# Tuning a nanobody against a polyhydroxyalkanoic acid system protein

The target is a polyhydroxyalkanoic acid system protein from Bacteroidota.

Target sequence: MKVTIPHSHTKEEAVLRIKSLLTELKTKYADRIRNVQETWEGDRGNFSMSLGSFSASGIIDVHPSDVEVNIDLPFFASMFSKQISNLIEEEAKKVLS

Starting nanobody, numbered sequentially along its chain: DVQLVESGGGVVQPGGSLRLSCVASGYSSSFYIMGWYRQAPGKEREKVAHIFGNGSTDYADSAKGRFTISRDESKNTVYLQMNSLRPEDTAAYYCRALSRSDNSSYWGQGTLVTVSS

All structures and binding effects described here are computed predictions, not measurements.

## The CDR1 loop

Round 1. The binder's Ile33 packs against the target's Leu16. Would skipping p.Ile33Phe mean missing a better binder?

Result: Yes, predicted binding improves, and the change enters the working design. Phe33 also rests on Leu16, probably covering it more fully with its broad ring. The binder's Phe52 loses touch with target Lys19.

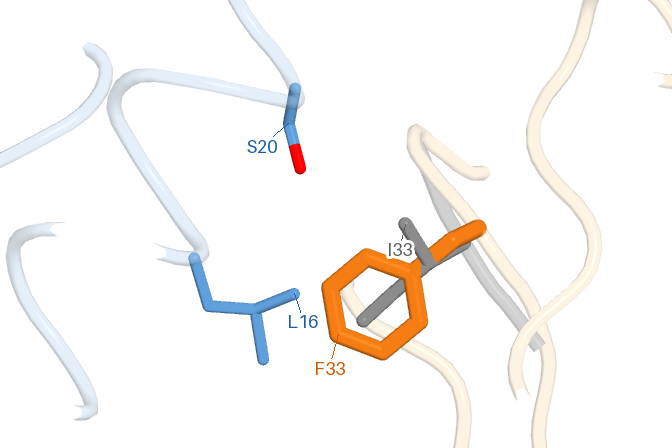
The p.Ile33Phe change near Leu16 and Ser20, with the old side chain gray, the new one orange and target residues blue. The close-ups each come from a single predicted structure, whose polar contacts are dashed; the text follows the consensus of the predictions, so the two can differ.

Round 2. The binder's Tyr32 lies against target Ser20, Glu24 and Val95. Is p.Tyr32Arg likely to harm binding?

Result: No, it is predicted to help, and it is carried forward. Arg32 stays on Val95 and forms a salt bridge with Glu24, so complementary charge is a likely reason. Elsewhere, binder Phe52 picks up Lys19 and Thr23, binder Asp58 pairs with Lys19, and binder Asn103 loses a backbone hydrogen bond to Arg17.

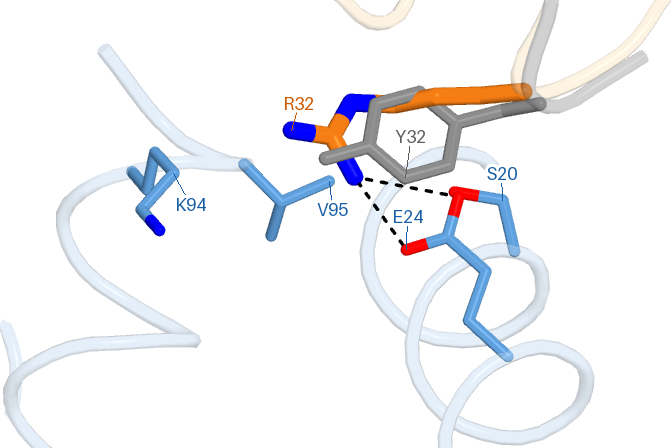
The p.Tyr32Arg change with target Ser20, Glu24, Lys94 and Val95.

Round 3. The binder's Phe33 sits on target Leu16. Would p.Phe33Val be worth keeping?

Result: No, predicted binding declines. Valine still reaches Leu16 but presumably buries less of it. Binder Asn103 also trades hydrogen bonds to the backbone of target Val95 and Ser97 for its earlier bond to Arg17.

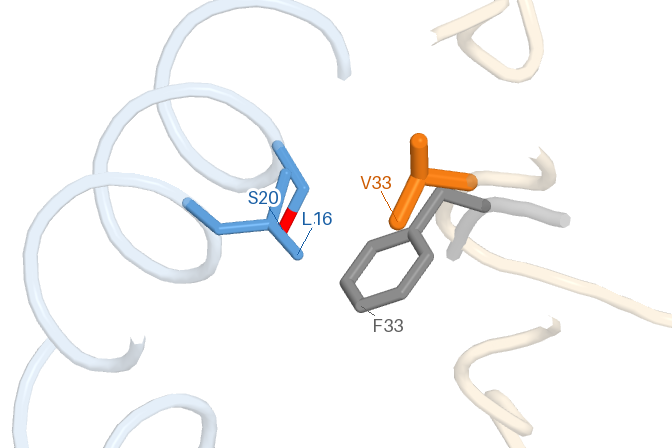
The p.Phe33Val change beside target Leu16 and Ser20.

Round 4. The binder's Arg32 pairs with target Glu24 and leans on Val95. Does p.Arg32Thr improve binding?

Result: No, it makes predicted binding far worse. Short, neutral threonine touches Glu24 but offers no salt bridge and misses Val95, which likely explains much of the drop. Binder Asn103 again lets go of its bonds to Val95 and Ser97 in favor of Arg17.

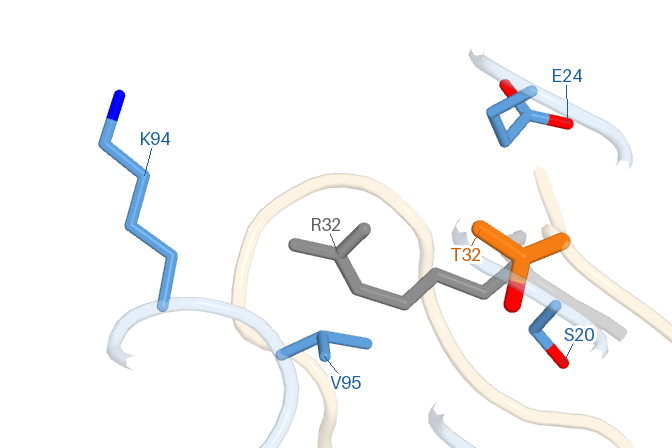
The p.Arg32Thr change with target Ser20, Glu24, Lys94 and Val95.

## The CDR3 and CDR2 loops

Round 5. In CDR3, the binder's Asn103 hydrogen-bonds to the backbone of target Lys94, Val95 and Ser97, bonds further with Ser97 and packs on Val95. Does p.Asn103His damage binding?

Result: It does; modelled binding suffers. His103 rests against Lys94 and bonds to Arg17 through its own backbone, but the hydrogen bonds to the end of the target chain are gone. The ring probably cannot match the geometry of asparagine's small amide.

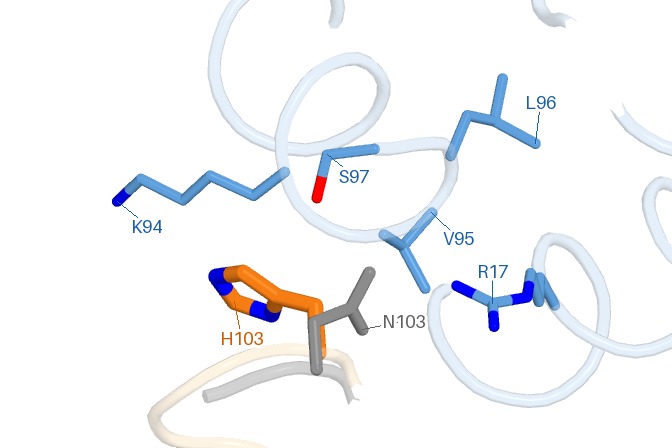
The p.Asn103His change with target Arg17 and Lys94 through Ser97.

Round 6. The working design still has Asn103 bonded to the target's C-terminal residues. Is the effect of p.Asn103Tyr on affinity positive, negative or null?

Result: Strongly negative, by prediction. Tyr103 packs on Lys94 and Val95 without hydrogen bonds, and binder Arg32 loses its bridge to Glu24, suggesting that the bulky ring disturbs the surrounding fit. A new salt bridge from binder Lys47 to target Glu12 does not make up for this.

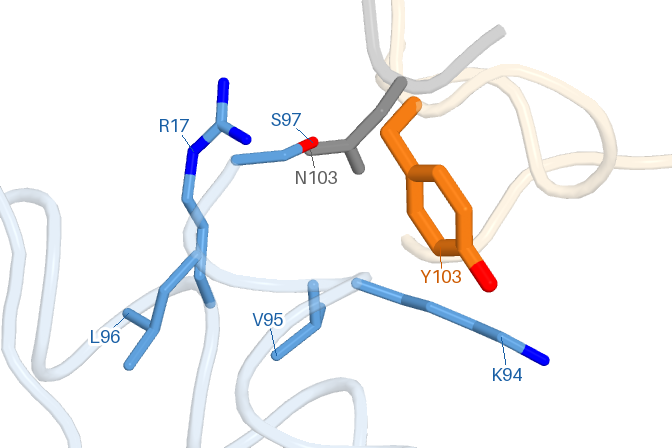
The p.Asn103Tyr change with target Arg17 and Lys94 through Ser97.

Round 7. In CDR2, the binder's Phe52 spans target Leu16, Lys19, Ser20 and Thr23. Would passing over p.Phe52Leu mean missing a better binder?

Result: No, predicted binding falls. Leu52 keeps only Lys19 and Ser20, and binder Asp58 no longer pairs with Lys19. Leucine seems too small to cover this stretch of helix.

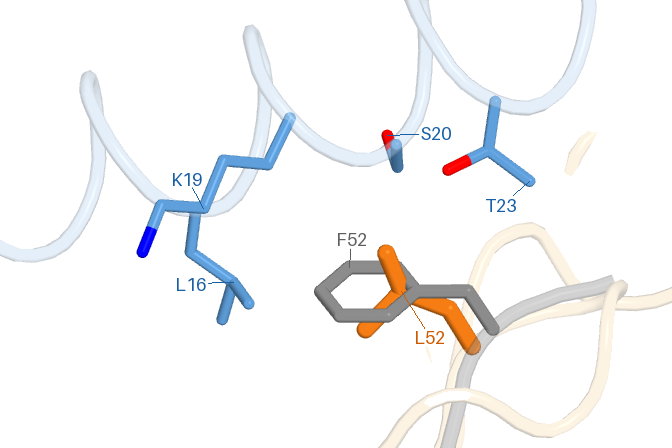
The p.Phe52Leu change against target Leu16, Lys19, Ser20 and Thr23.

Round 8. The binder's Asn54, also in CDR2, touches target Thr23. Is p.Asn54His likely to be harmful?

Result: No, it is predicted to be about neutral, and the working design keeps Asn54. Histidine reaches Thr27 instead, a helical turn further along, while binder Ser56 hydrogen-bonds to Thr23. The exchange appears to be an even one.

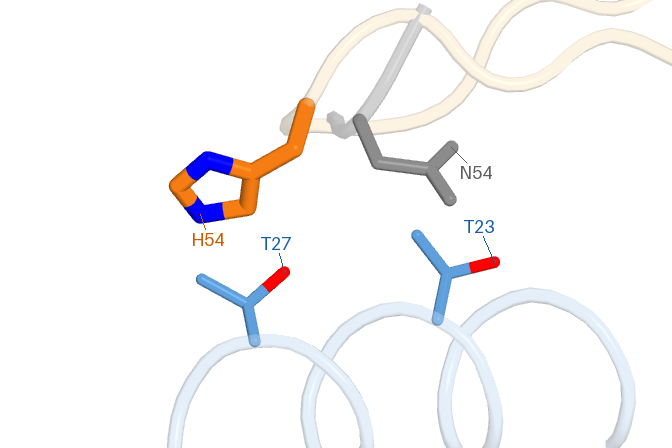
The p.Asn54His change near target Thr23 and Thr27.

Round 9. The binder's Ser105, in CDR3, only grazes target Arg17. Would p.Ser105Asp be worth keeping?

Result: Yes, predicted binding improves, and Asp105 joins the working design. It makes no steady contact with the target, so the contacts do not explain the gain. Longer-range attraction to the positive Arg17 is only a possibility.

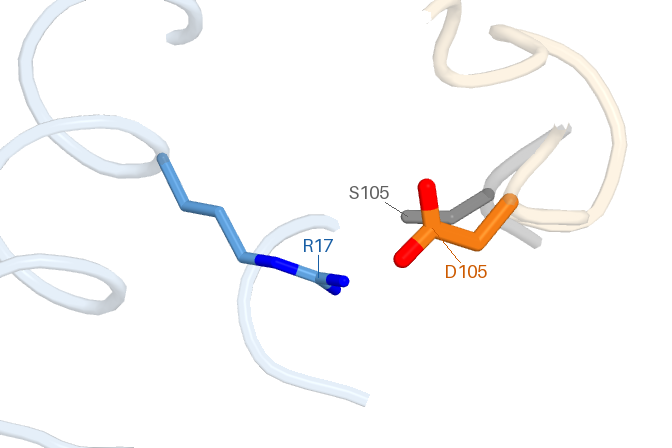
The p.Ser105Asp change near target Arg17.

## CDR1 and CDR2 along the target helix

Round 10. The binder's Arg32 bridges to target Glu24 and packs on Val95. Does p.Arg32Gly improve binding?

Result: No, predicted binding is far worse. With no side chain, Gly32 merely brushes Ser20, and the lost charge and reach are the likely cause. Binder Asn103 gains packing on Val95 and binder Asp105 pairs with Arg17, though it also nears the like-charged Glu13.

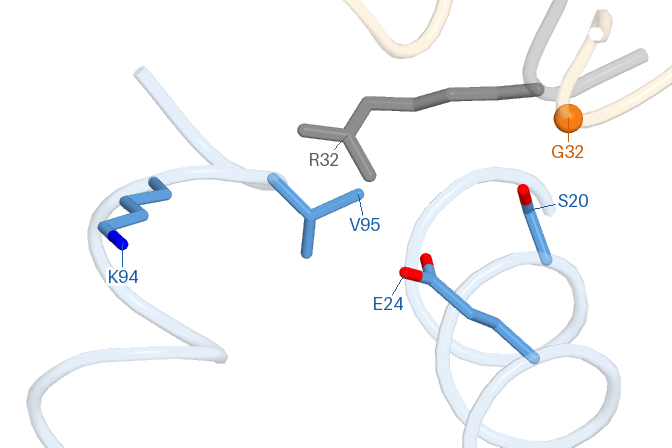
The p.Arg32Gly change with target Ser20, Glu24, Lys94 and Val95.

Round 11. The binder's Phe33 covers target Leu16. Does p.Phe33Arg damage binding?

Result: It does; predicted binding suffers badly. The variant has no reliable modelled placement, so its contacts cannot be read. A positive charge is plausibly a poor match for a hydrophobic leucine with Arg17 next door.

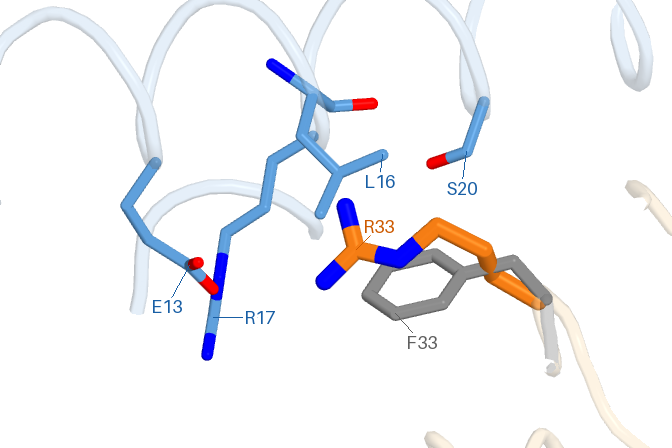
The p.Phe33Arg variant laid onto the earlier design's pose, with target Glu13, Leu16, Arg17 and Ser20.

Round 12. The binder's Phe52 still lies across target Leu16, Lys19, Ser20 and Thr23. With Asp105 now present, is the effect of p.Phe52Leu positive, negative or null?

Result: Negative, and this time the predicted drop is large. As before, leucine misses Leu16 and Thr23, and the bridge from binder Asp58 to Lys19 disappears. The wider gap may simply reflect comparison with an improved working design.

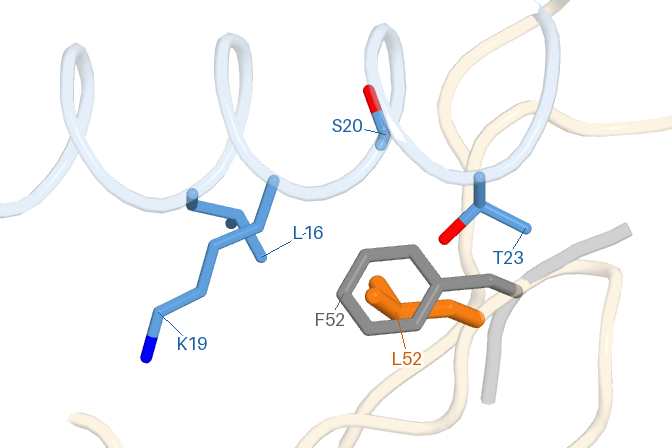
The p.Phe52Leu change with target Leu16, Lys19, Ser20 and Thr23.

Round 13. The change p.Phe33Ile returns the binder's starting residue to the spot where Phe33 meets target Leu16. Would leaving it out mean missing a better binder?

Result: No, predicted binding declines sharply. Ile33 touches Leu16 and also Ser20, so the number of neighbors does not explain the loss. As in round 1, a flat ring seems to fit better than a branched chain.

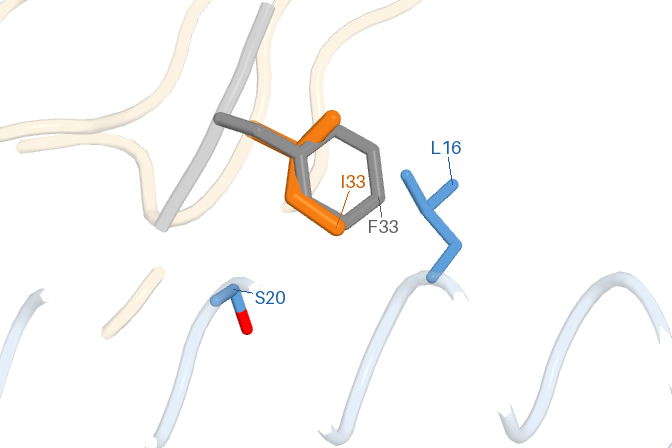
The p.Phe33Ile change beside target Leu16 and Ser20.

Round 14. The binder's Phe52 packs along the target helix from Leu16 to Thr23. Is p.Phe52Ser likely to be harmful?

Result: Yes, it is predicted to be very harmful. No trustworthy arrangement of the complex emerges. Small, polar serine presumably leaves bare the surface that the ring covered.

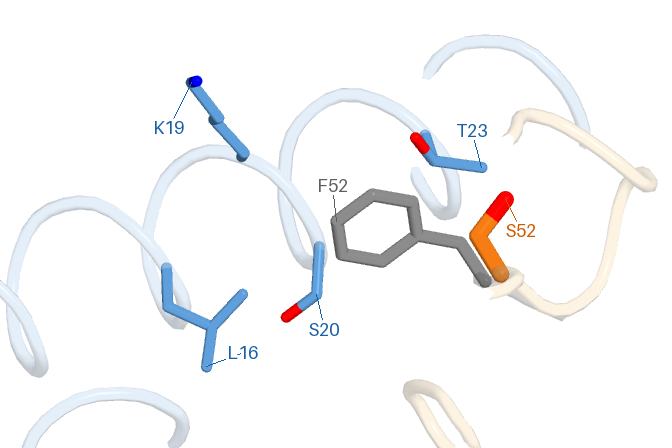
The p.Phe52Ser change with target Leu16, Lys19, Ser20 and Thr23.

Round 15. The change p.Phe52Ile puts a branched hydrophobic residue where the binder's ring meets target Leu16, Lys19, Ser20 and Thr23. Would it be worth keeping?

Result: No, modelled binding falls steeply. Ile52 retains Lys19, Ser20 and Thr23 but misses Leu16, and binder Asp58 loses Lys19. Hydrophobicity alone appears insufficient here.

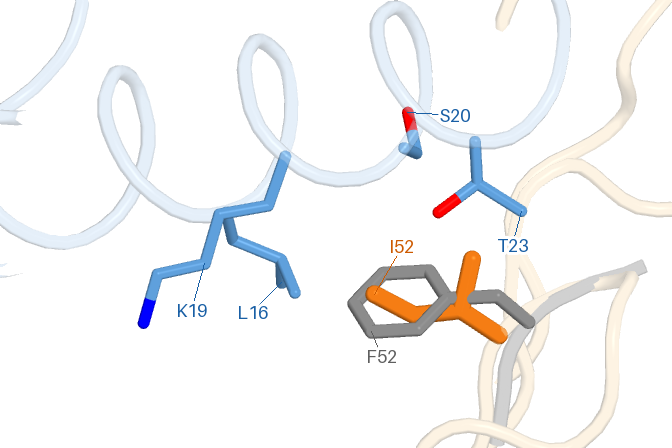
The p.Phe52Ile change against target Leu16, Lys19, Ser20 and Thr23.

Round 16. The binder's Phe33 remains on target Leu16. Does p.Phe33Val improve binding now that the working design carries Asp105?

Result: No, it makes predicted binding far worse. Val33 still touches Leu16 and no other contacts change, which points to the size and shape of the side chain itself.

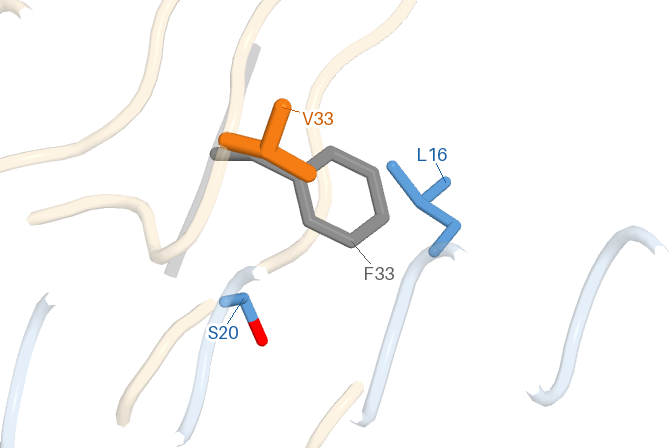
The p.Phe33Val change near target Leu16 and Ser20.

Round 17. The change p.Phe52Met puts a long, flexible chain in place of the binder's ring on target Leu16, Lys19, Ser20 and Thr23. Does it damage binding?

Result: It does, severely, in the prediction. Like isoleucine, methionine holds Lys19, Ser20 and Thr23 but loses Leu16, and binder Asp58 parts from Lys19. The ring may both reach Leu16 and help position Lys19 for that salt bridge.

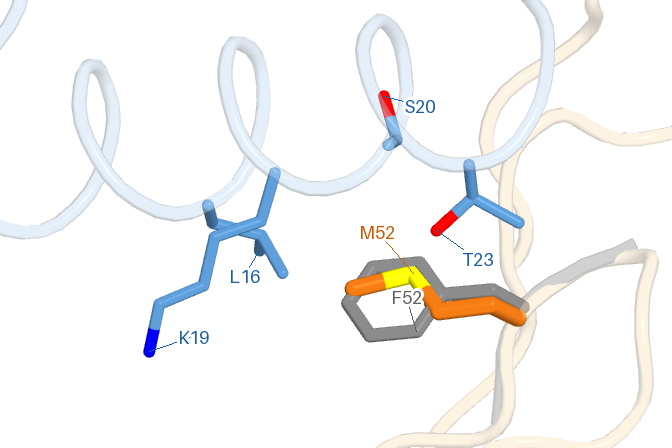
The p.Phe52Met change against target Leu16, Lys19, Ser20 and Thr23.

## CDR3 at the target's C-terminus

Round 18. The binder's Asn103 now hydrogen-bonds to the backbone of target Lys94 and Ser97, with further bonding to Ser97. Alongside Asp105, is the effect of p.Asn103Tyr positive, negative or null?

Result: Negative, by a large predicted margin. Tyrosine again swaps hydrogen bonds for packing on Lys94 and Val95, and binder Arg32 again loses Glu24, the likely causes of the drop. Binder Asp105 also comes close to the negative Glu13.

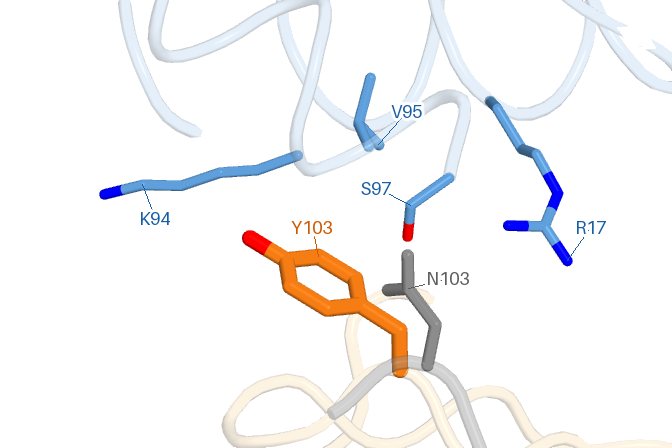
The p.Asn103Tyr change with target Arg17, Lys94, Val95 and Ser97.

## The whole interface

The best design is the one from round 9, carrying p.Tyr32Arg/p.Ile33Phe/p.Ser105Asp. It is predicted to bind far better than the starting nanobody, and its interface is modelled with confidence.

Final sequence: DVQLVESGGGVVQPGGSLRLSCVASGYSSSFRFMGWYRQAPGKEREKVAHIFGNGSTDYADSAKGRFTISRDESKNTVYLQMNSLRPEDTAAYYCRALSRSDNSDYWGQGTLVTVSS

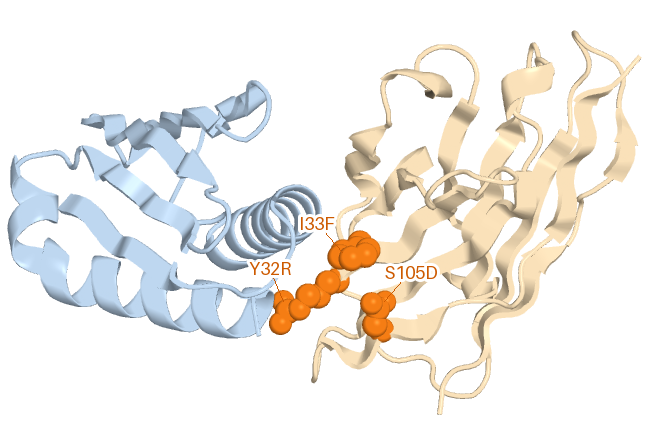
The final complex, with the target pale blue, the binder pale orange and side chains that differ from the start as orange spheres.

The predictions favor aromatic rings at binder positions 33 and 52. Phe33 covers target Leu16, which binder His50 also touches, while Phe52 stretches from Leu16 across Lys19 and Ser20 to Thr23. Every replacement tried for either ring weakens predicted binding, even the hydrophobic ones.

Around this core they favor complementary charges, especially a long, positive Arg32 that reaches both Glu24 and Val95. Binder Arg100 also pairs with Glu24, Asp58 with Lys19 and Arg96 with Glu13, while Leu98 packs on Arg17, though none of these four positions is tested directly. Aspartate is preferred to serine at 105 for reasons that remain unclear, and position 54 accepts asparagine or histidine.

At 103, the predictions favor asparagine's compact amide, which hydrogen-bonds to the end of the target chain. They argue against rings at 103, short neutral residues at 32, a positive charge at 33, and aliphatic or small polar side chains in place of the phenylalanines.